# Nanobody mutants against a Vibrio parahaemolyticus protease

The target is a trypsin-like serine protease from Vibrio parahaemolyticus.

Target sequence: MKLYAVENGTPVDWSQHDDTVRLDNSTNKSLYCTATLISGRYAITAGHCVNDGGLDIMTPSNSENLPLSAQWISPEYTDEYGRDAKDVGIVHIDSPVDYRHVQFLNIDEQSEGEPMVIRGFGGIIDSLNQADFTFSNYHWADHYTVYAEMVDDSHTTGGDSGAAWTINKDSNEEIIAIHNGKLTNPDTMERSAYGTTIQSVQDFITETIDGWHYPTLADTDADGQSNNHYPIPASRRRRGYRLG

Starting nanobody, numbered sequentially along the chain: QVQLVESGGGSVQAGGSLRLSCAASGQTLSRYTVGWFRQAPGKEREGVAALSSISGSTYYADSVKGRFTVSLDNAKNTVYLQMNSLKPEDTALYYCAAEKNLIGKTLSAEFYKYWGQGTQVTVSA

Modelled complex:
């Protein structure tokens, strides 16, 4: 596993981005990834962060580390030609994390130039760092791989694997892709980030989390709370909800 | 949807062996983790062994480690549980269960969506 981090990024207050968590190896502190809580017990990350089961701890903002209780990998993580493909994974913890910052899932197509943010633990393992980048394009053949360009001299490094590519839409942060890695053009030395779209793994996500925590929508609950955070108020946290 | 049917249960004296089979239909097990679970009367269901088709890894409860072996026959789409050196404490209704895309080390029943009907194993002293 390559180690990548958001280098030359801007430190942010991790407690204000408490849906972003670190995945750690309990015996090798140099191995870690970034993940995003999409419910109180599930987080989304890169497939290569879970493919060997070596990351076994979730480290949330302002709470104790939690053992991972289960891990799932995208059904098309390796394509029919043996190449890395839809590089997304999901992890589970037995104890719910109470977090207040929410990033919703976005399955829409993006346009070249769309401003985006990545937040990850690269460079300094206990420091959440942020960088701006812009959406470039979809891979011409597979349509689930997406590319982005860094806005300044920051770049992703080890530990940023699994981080969310986030847009701001209607005052909500929305995840459009999961960070997989970086590429350097050998002729120009231009650096690109690449990721896997949420749209391409939507069925994997909904099948894995039983569908009751499908966080594509902010919800104004009937309790009169108009600015909801995850976890959702009790009227919206129904057990047994399923996509069907 | 995958459908699972267990077979191979029966009665055996302590020290004996049995092999359970979990035949799957509807989908191949190539992307599944298959777990074996057991439930004795008056007890909670417990995980016994699991095999991930994705990673090839196997996992065992401490109470059966060294005595039980889980394996997969891809051509027959069937998972086996070889049970050796059986003890009266192994008496239970044994279930196989499957979960697509699961790769972690889990013997927790809550993560398995598809279940067989169970096969009885009885070990007499």
């Amino acid at each position: 596993m390559k180690l990548y981090a958001v280098e030359n990024g801007t430190p942010v207050d991790w407690s204000q981005h408490d849906d972003t968590v670190r995945l750690d190896n309990s015996t090798n502190k140099s191995l870690y990834c970034t993940a995003t809580l999409i419910s109180g017990r599930y987080a989304i990350t890169a497939g290569h962060c879970v493919n060997d089961g070596g990351l076994d701890i979730m480290t949330p903002s302002n709470s104790e580390n939690l053992p991972l209780s289960a891990q799932w990998i995208s059904p098309e993580y390796t394509d029919e030609y043996g190449r890395d493909a839809k590089d997304v994974g999901i992890v589970h913890i037995d104890s719910p994390v109470d977090y207040r910052h929410v990033q919703f899932l976005n399955i829409d197509e993006q346009s070249e130039g769309e401003p985006m943010v990545i937040r990850g633990f690269g460079g300094i393992i206990d420091s959440l760092n942020q960088a701006d980048f812009t959406f470039s394009n979809y891979h011409w053949a597979d349509h689930y791989t997406v590319y982005a360009e860094m806005v300044d001299d920051s770049h992703t490094t080890g530990g940023d694997s699994g981080a969310a590519w986030t847009i701001n839409k209607d005052s909500n942060e929305e995840i459009i892709a999961i960070h997989n890695g970086k590429l350097t053009n050998p002729d120009t030395m231009e650096r690109s980030a690449y990721g896997t779209t949420i749209q391409s793994v939507q069925d994997f996500i909904t099948e894995t989390i039983d569908g009751w925590h499908y966080p594509t929508l902010a919800d104004t609950d009937a309790d009169g709370q108009s600015n909801n955070h995850y976890p959702i108020p009790a009227s919206r946290r129904r057990r047994g909800y399923r996509l069907g | 949807q995958v459908q699972l049917v267990e077979s191979g249960g029966g009665s055996v004296q302590a020290g004996g062996s049995l092999r359970l089979s979990c035949a799957a239909s509807g989908q191949t097990l190539s992307r599944y983790t298959v777990g074996w679970f057991r439930q004795a009367p008056g007890k909670e269901r417990e995980g016994v062994a699991a095999l991930s088709s994705i990673s090839g890894s196997t996992y065992y409860a401490d109470s059966v480690k060294g005595r039980f072996t889980v394996s997969l026959d891809n051509a027959k789409n069937t998972v086996y549980l070889q049970m050796n050196s059986l003890k009266p404490e192994d008496t239970a209704l044994y279930y196989c269960a499957a979960e697509k895309n699961l790769i972690g080390k889990t013997l927790s029943a809550e993560f398995y969506k598809y279940w067989g009907q169970g096969t009885q194993v009885t070990v007499s002293a």

All structures and binding outcomes here are computed predictions, not measurements.

## Arg31Pro + Thr106Asn + Lys113Asn

The Arg31Pro + Thr106Asn + Lys113Asn mutant is predicted to lose affinity relative to the starting design, which remains the template (the best design so far). In CDR1, Arg31 hydrogen-bonds to the backbone of target Ser74 and Pro75; in CDR3, Lys113 does so with target Glu207. Their shorter replacements make no stable contact, which probably explains the decline, while position 106 only grazes the target either way. Binder Glu99 also loses its hydrogen bond to target Trp72, and binder Glu110 its salt bridge to target Arg41.

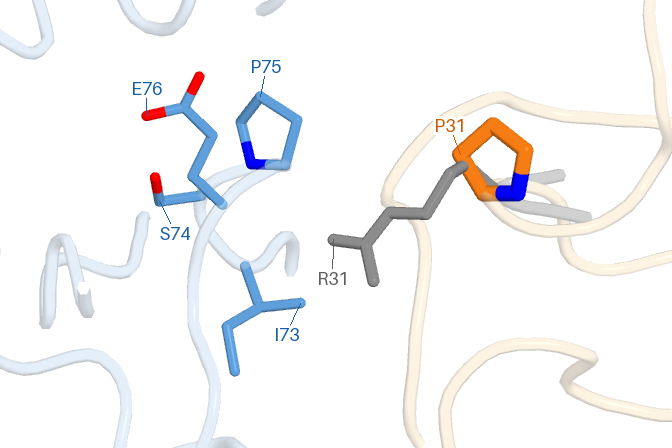
Arg31Pro beside target Ile73 to Glu76, with the old side chain gray, the new one orange and target residues blue. In every panel, a dashed line is a polar contact in that particular model; a bond that most other predictions lack is treated as absent in the text.

## Gly104Thr + Phe111Leu

Against the template, Gly104Thr + Phe111Leu is computed to bind better, and it becomes the new template. Both positions lie in CDR3. Like the glycine, Thr104 hydrogen-bonds to the backbone of target Gln71, but it adds packing against target Ala70. Leu111 keeps the phenylalanine's contacts with target Ala70 and His92 and gives up Ser69 and Trp72. Binder Glu99 now rests against that tryptophan, and Lys113 gains a bond to the backbone of target Thr208. Neither mutation can be credited alone.

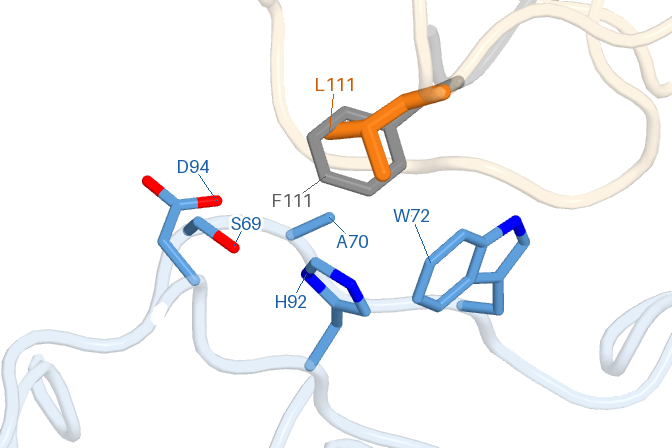
Phe111Leu with target Ser69, Ala70, Trp72, His92 and Asp94.

## Thr104Gly + Ser108Asn + Glu110Ser

After Thr104Gly + Ser108Asn + Glu110Ser, the binder is expected to show a large loss in affinity. No reliable complex emerges, so only the template's contacts offer clues. Glycine cannot reproduce the packing of Thr104 on target Ala70, and serine cannot form the salt bridge of Glu110 with target Arg41. Ser108 has no stable contact to lose.

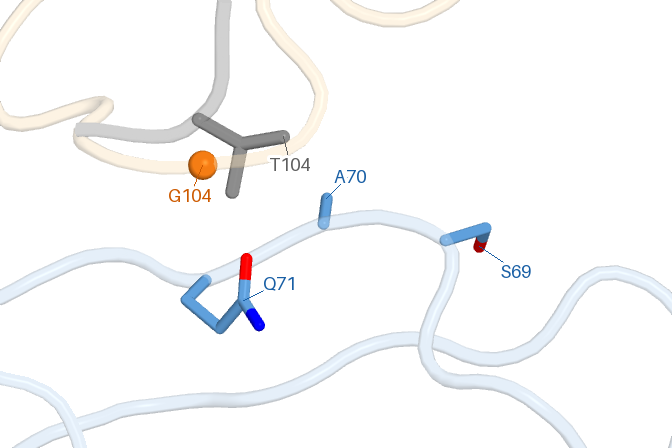
Thr104Gly beside target Ser69, Ala70 and Gln71.

## Leu102Gly + Thr104Leu

The next mutant carries Leu102Gly + Thr104Leu, and the predicted outcome for binding is a steep decline. Its placement on the target is uncertain. Glycine removes the hydrophobic CDR3 side chain lying against target Trp72 and may loosen the loop. Leucine at 104 brings nonpolar bulk close to the backbone of target Gln71. Either could be responsible.

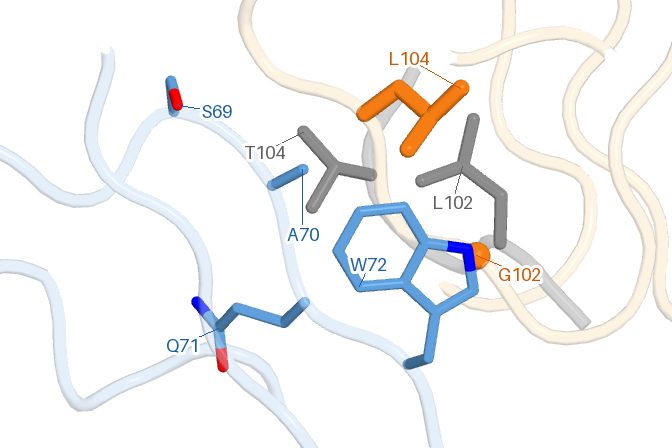
Thr104Leu and Leu102Gly with target Ser69 to Trp72.

## Thr104Gly + Glu110Ser

The Thr104Gly + Glu110Ser mutant is predicted to lose much of its affinity, again without a credible binding mode. Ser108Asn is therefore not needed for the earlier collapse. Giving up both the packing on target Ala70 and the salt bridge to target Arg41 may be too costly, although the starting design accommodates Gly104.

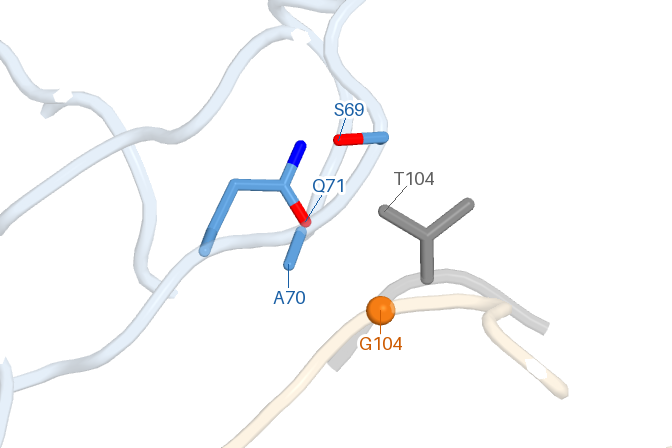
Thr104Gly near target Ser69, Ala70 and Gln71.

## Ser108Asn + Glu110Ser + Leu111Gly

Modelled binding is better for Ser108Asn + Glu110Ser + Leu111Gly than for the template, which it replaces. Asn108 gains a hydrogen bond to the backbone of target Ser69. Ser110 forfeits the salt bridge to target Arg41 but hydrogen-bonds to target Asp94, where the glutamate sat close to a like charge. Gly111 gives up packing on target Ala70 and His92.

The loop appears to resettle: binder Leu102 reaches target Ala70, Ile103 exchanges target Val50 for Trp72, and Thr104 shifts from target Ala70 toward Gly53. Glu110Ser thus appears in both gains and losses, so its effect probably depends on its neighbours.

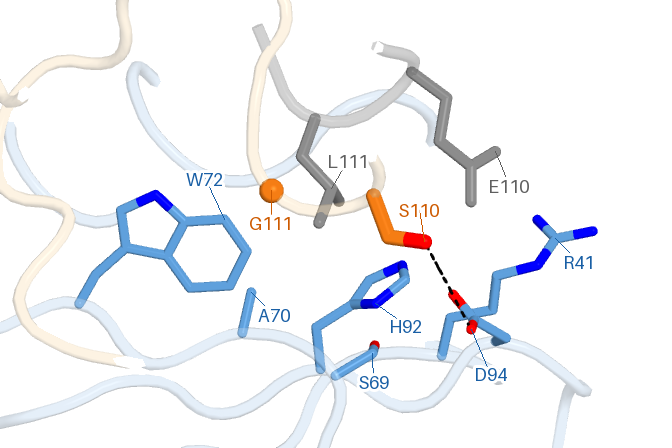
Leu111Gly and Glu110Ser with target Arg41, Ser69, Ala70, Trp72, His92 and Asp94.

## Gly111Leu + Lys113Arg

After Gly111Leu + Lys113Arg, the binder is expected to fall far below the template in affinity, and no dependable complex is found. Leucine fits at 111 in an earlier template, but the resettled loop may leave no room for it beside target Ala70 and Trp72. Arginine retains the charge of Lys113, yet its broader tip may not reproduce the bonds to the backbone of target Glu207 and Thr208.

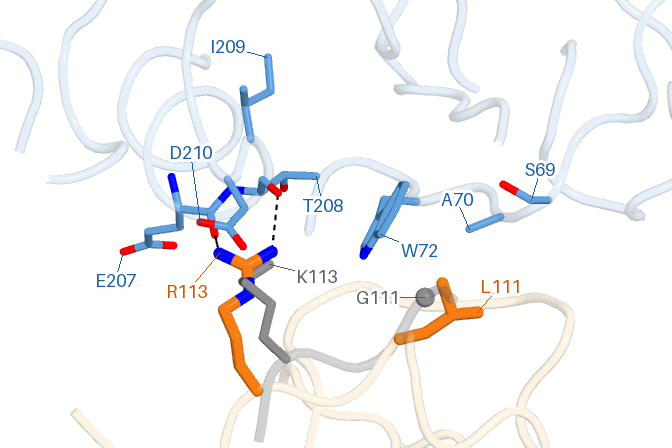
Lys113Arg and Gly111Leu with target Ser69, Ala70, Trp72 and Glu207 to Asp210.

## Asn101Tyr + Thr104Asn + Lys105Arg

CDR3 next receives Asn101Tyr + Thr104Asn + Lys105Arg. The predicted outcome for binding is an improvement, and this mutant becomes the template. Tyr101 retains the asparagine's backbone pairing with target Ile73 and its packing on Pro75 and Phe204. It adds contact with target Trp72 and a hydrogen bond to Glu207, as suits an aromatic ring with a polar tip.

Asn104 keeps the threonine's contacts with target Gly53 and Gln71 and adds backbone bonds with target Val50 and Gln71. Where Lys105 only lies against target Ser69 and Ala70, arginine also reaches target Asp56 and hydrogen-bonds to the backbone of Gly53 and Leu55. All three positions gain contacts, so their contributions cannot be separated.

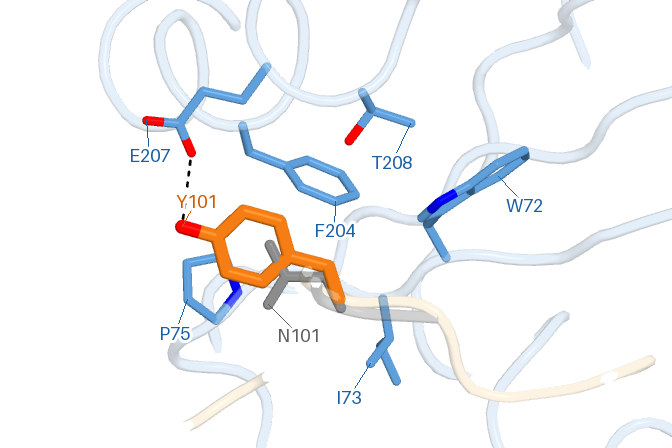
Asn101Tyr with target Trp72, Ile73, Pro75, Phe204, Glu207 and Thr208.

## Thr33Gln + Leu102Gly + Arg105Lys

The Thr33Gln + Leu102Gly + Arg105Lys mutant is predicted to lose affinity sharply. Position 33 in CDR1 makes no lasting contact in either form. Gly102 loses the leucine's packing on target Ala70 and Trp72 and takes over the backbone pairing with target Ile73 from Tyr101, suggesting that the loop slips. Lys105 only brushes target Gln71 and loses the arginine's bonds to target Gly53 and Leu55.

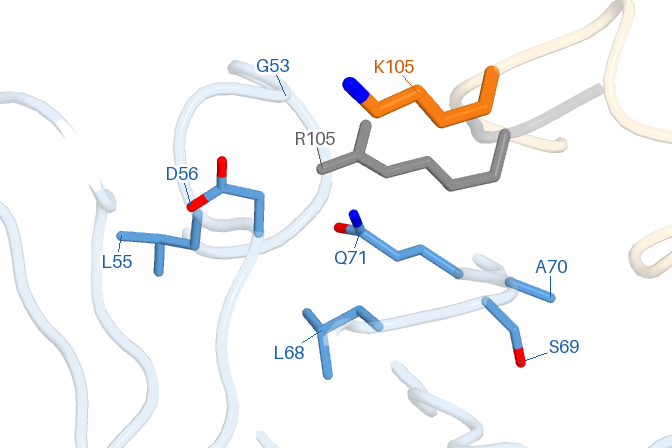
Arg105Lys with target Gly53, Leu55, Asp56 and Leu68 to Gln71.

## Arg105Val + Ser110Asn + Lys113Tyr

Compared with the template, Arg105Val + Ser110Asn + Lys113Tyr is computed to bind far worse, with no well-defined complex. Valine lacks the reach and donor groups that arginine offers to target Gly53 and Leu55. Tyrosine removes a positive charge beside target Glu207 and Asp210, and asparagine may not preserve the serine's bond to target Asp94.

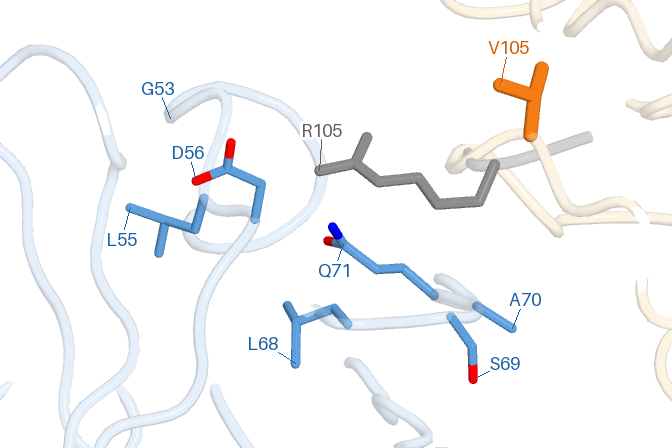
Arg105Val with target Gly53, Leu55, Asp56 and Leu68 to Gln71.

## Leu102Val + Ser110Ala

After Leu102Val + Ser110Ala, the binder is expected to show a large drop in affinity and cannot be placed reliably. Both mutations are chemically modest. However, alanine lacks the hydroxyl that bonds to target Asp94, and the shorter valine may fail to span target Ala70 and Trp72.

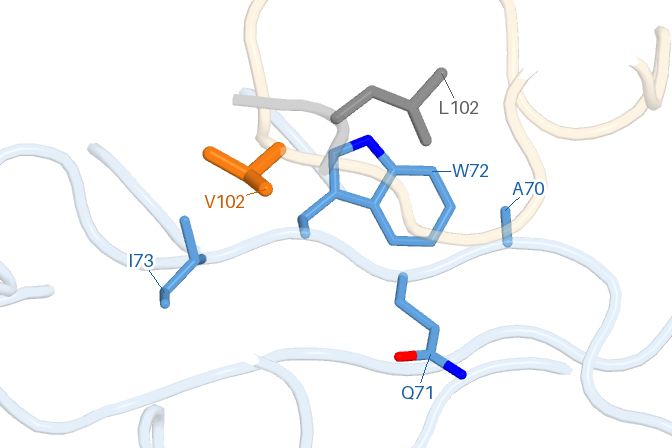
Leu102Val laid onto the template's pose, with target Ala70 to Ile73.

## Arg31Val + Tyr101Val

The binder next takes Arg31Val + Tyr101Val, and the predicted outcome is a severe decline in binding, with no trustworthy complex. Valine at 101 offers neither a ring for target Trp72, Pro75 and Phe204 nor a hydroxyl for target Glu207. Arg31 only rests on target Pro75 in this template, so the tyrosine is plausibly the greater loss.

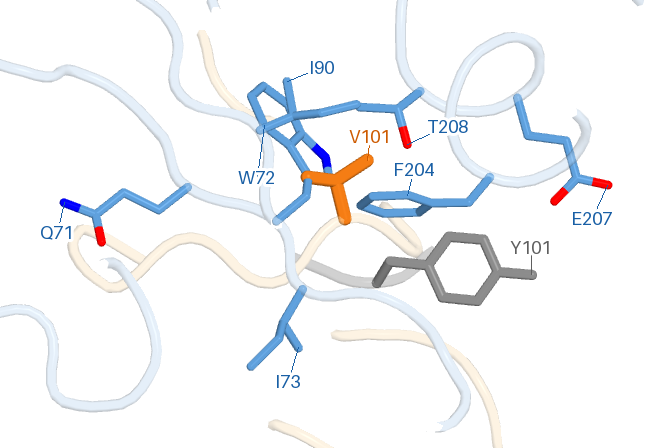
Tyr101Val laid onto the template's pose, with target Gln71, Trp72, Ile73, Ile90, Phe204, Glu207 and Thr208.

## Leu102Gly + Gly111Thr

The Leu102Gly + Gly111Thr mutant is predicted to bind much more weakly, and its position on the target is unresolved. It again strips the leucine from target Ala70 and Trp72, while adding a branched side chain at 111 that may crowd the same residues.

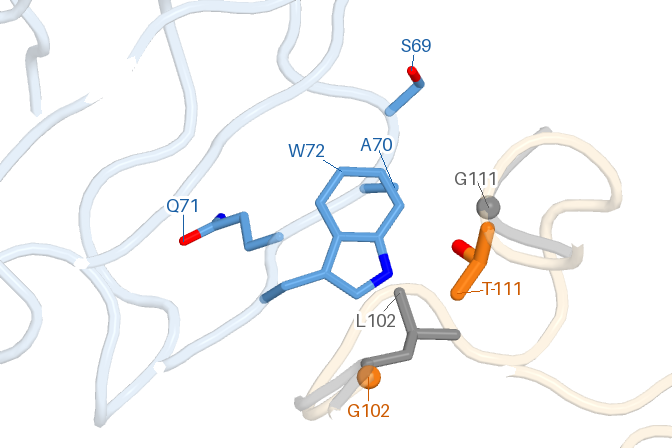
Leu102Gly and Gly111Thr with target Ser69 to Trp72.

## Tyr101Val + Leu102Tyr + Ile103His

Modelled binding for Tyr101Val + Leu102Tyr + Ile103His is far worse than for the template, and no convincing complex forms. The original residues run alongside target Ala70 to Ile73, pairing with the backbone and covering Trp72. The mutations remove the ring at 101, enlarge 102 and make 103 polar, which probably disrupts this strand-like fit.

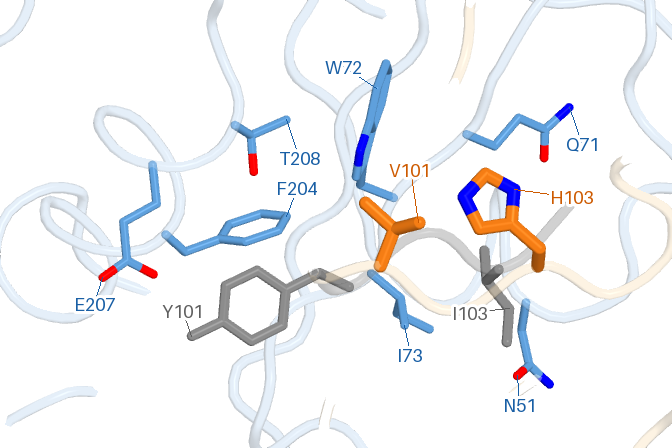
Tyr101Val and Ile103His laid onto the template's pose, with target Asn51, Gln71 to Ile73, Phe204, Glu207 and Thr208.

## Tyr101Asn + Lys113Glu

After Tyr101Asn + Lys113Glu, the binder is expected to suffer a large loss in affinity. Asn101 keeps the pairing with target Ile73 and the packing on Pro75 and Phe204, but loses target Trp72 and Glu207. Glu113 gives up the lysine's backbone bonds and brings a negative charge toward target Glu207 and Asp210, where repulsion is likely. Binder Lys100 also loses its salt bridge to target Glu207.

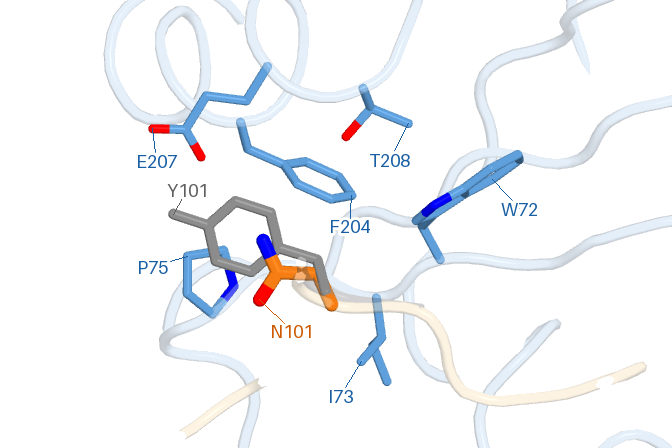
Tyr101Asn with target Trp72, Ile73, Pro75, Phe204, Glu207 and Thr208.

## Final design

The best design carries Asn101Tyr + Gly104Asn + Lys105Arg + Ser108Asn + Glu110Ser + Phe111Gly. It is predicted, with a confidently modelled interface, to bind far better than the starting nanobody.

Final sequence: QVQLVESGGGSVQAGGSLRLSCAASGQTLSRYTVGWFRQAPGKEREGVAALSSISGSTYYADSVKGRFTVSLDNAKNTVYLQMNSLKPEDTALYYCAAEKYLINRTLNASGYKYWGQGTQVTVSA

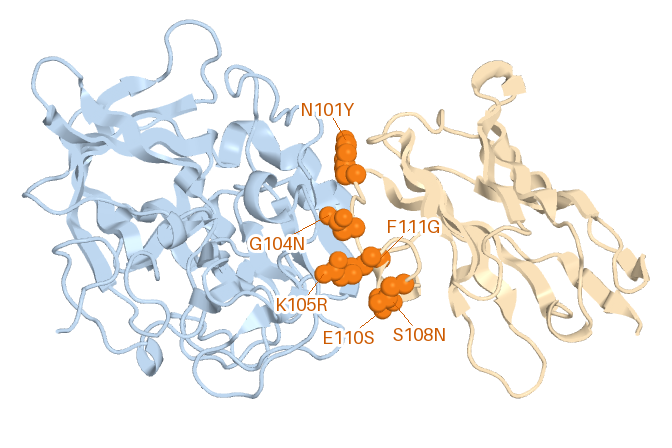
The whole final complex, with the target pale blue, the binder pale orange and side chains that differ from the start as orange spheres.

## What the target wants from a binder

The predictions favor a CDR3 that pairs with the backbone of target Gln71 and Ile73 and surrounds Trp72. At the binder's core, they favor tyrosine at 101, reaching target Phe204 and Glu207, and aliphatic leucine and isoleucine at 102 and 103. Asn104, Arg105 and Asn108 supply polar groups to the exposed target backbone at Val50, Gly53, Leu55 and Ser69.

The target's acidic residues appear to suit a small hydroxyl at binder position 110, facing Asp94, and lysines at 100 and 113, near Glu207 and Asp210. Binder Glu99 bonds to target Trp72, and glycine at 111 seems to leave the final loop room to settle.

The predictions disfavor replacing Leu102, shrinking Tyr101 or Arg105, adding bulk at 111 in the final loop, and replacing Lys113. Because every mutant combines mutations, these preferences are inferences from combinations.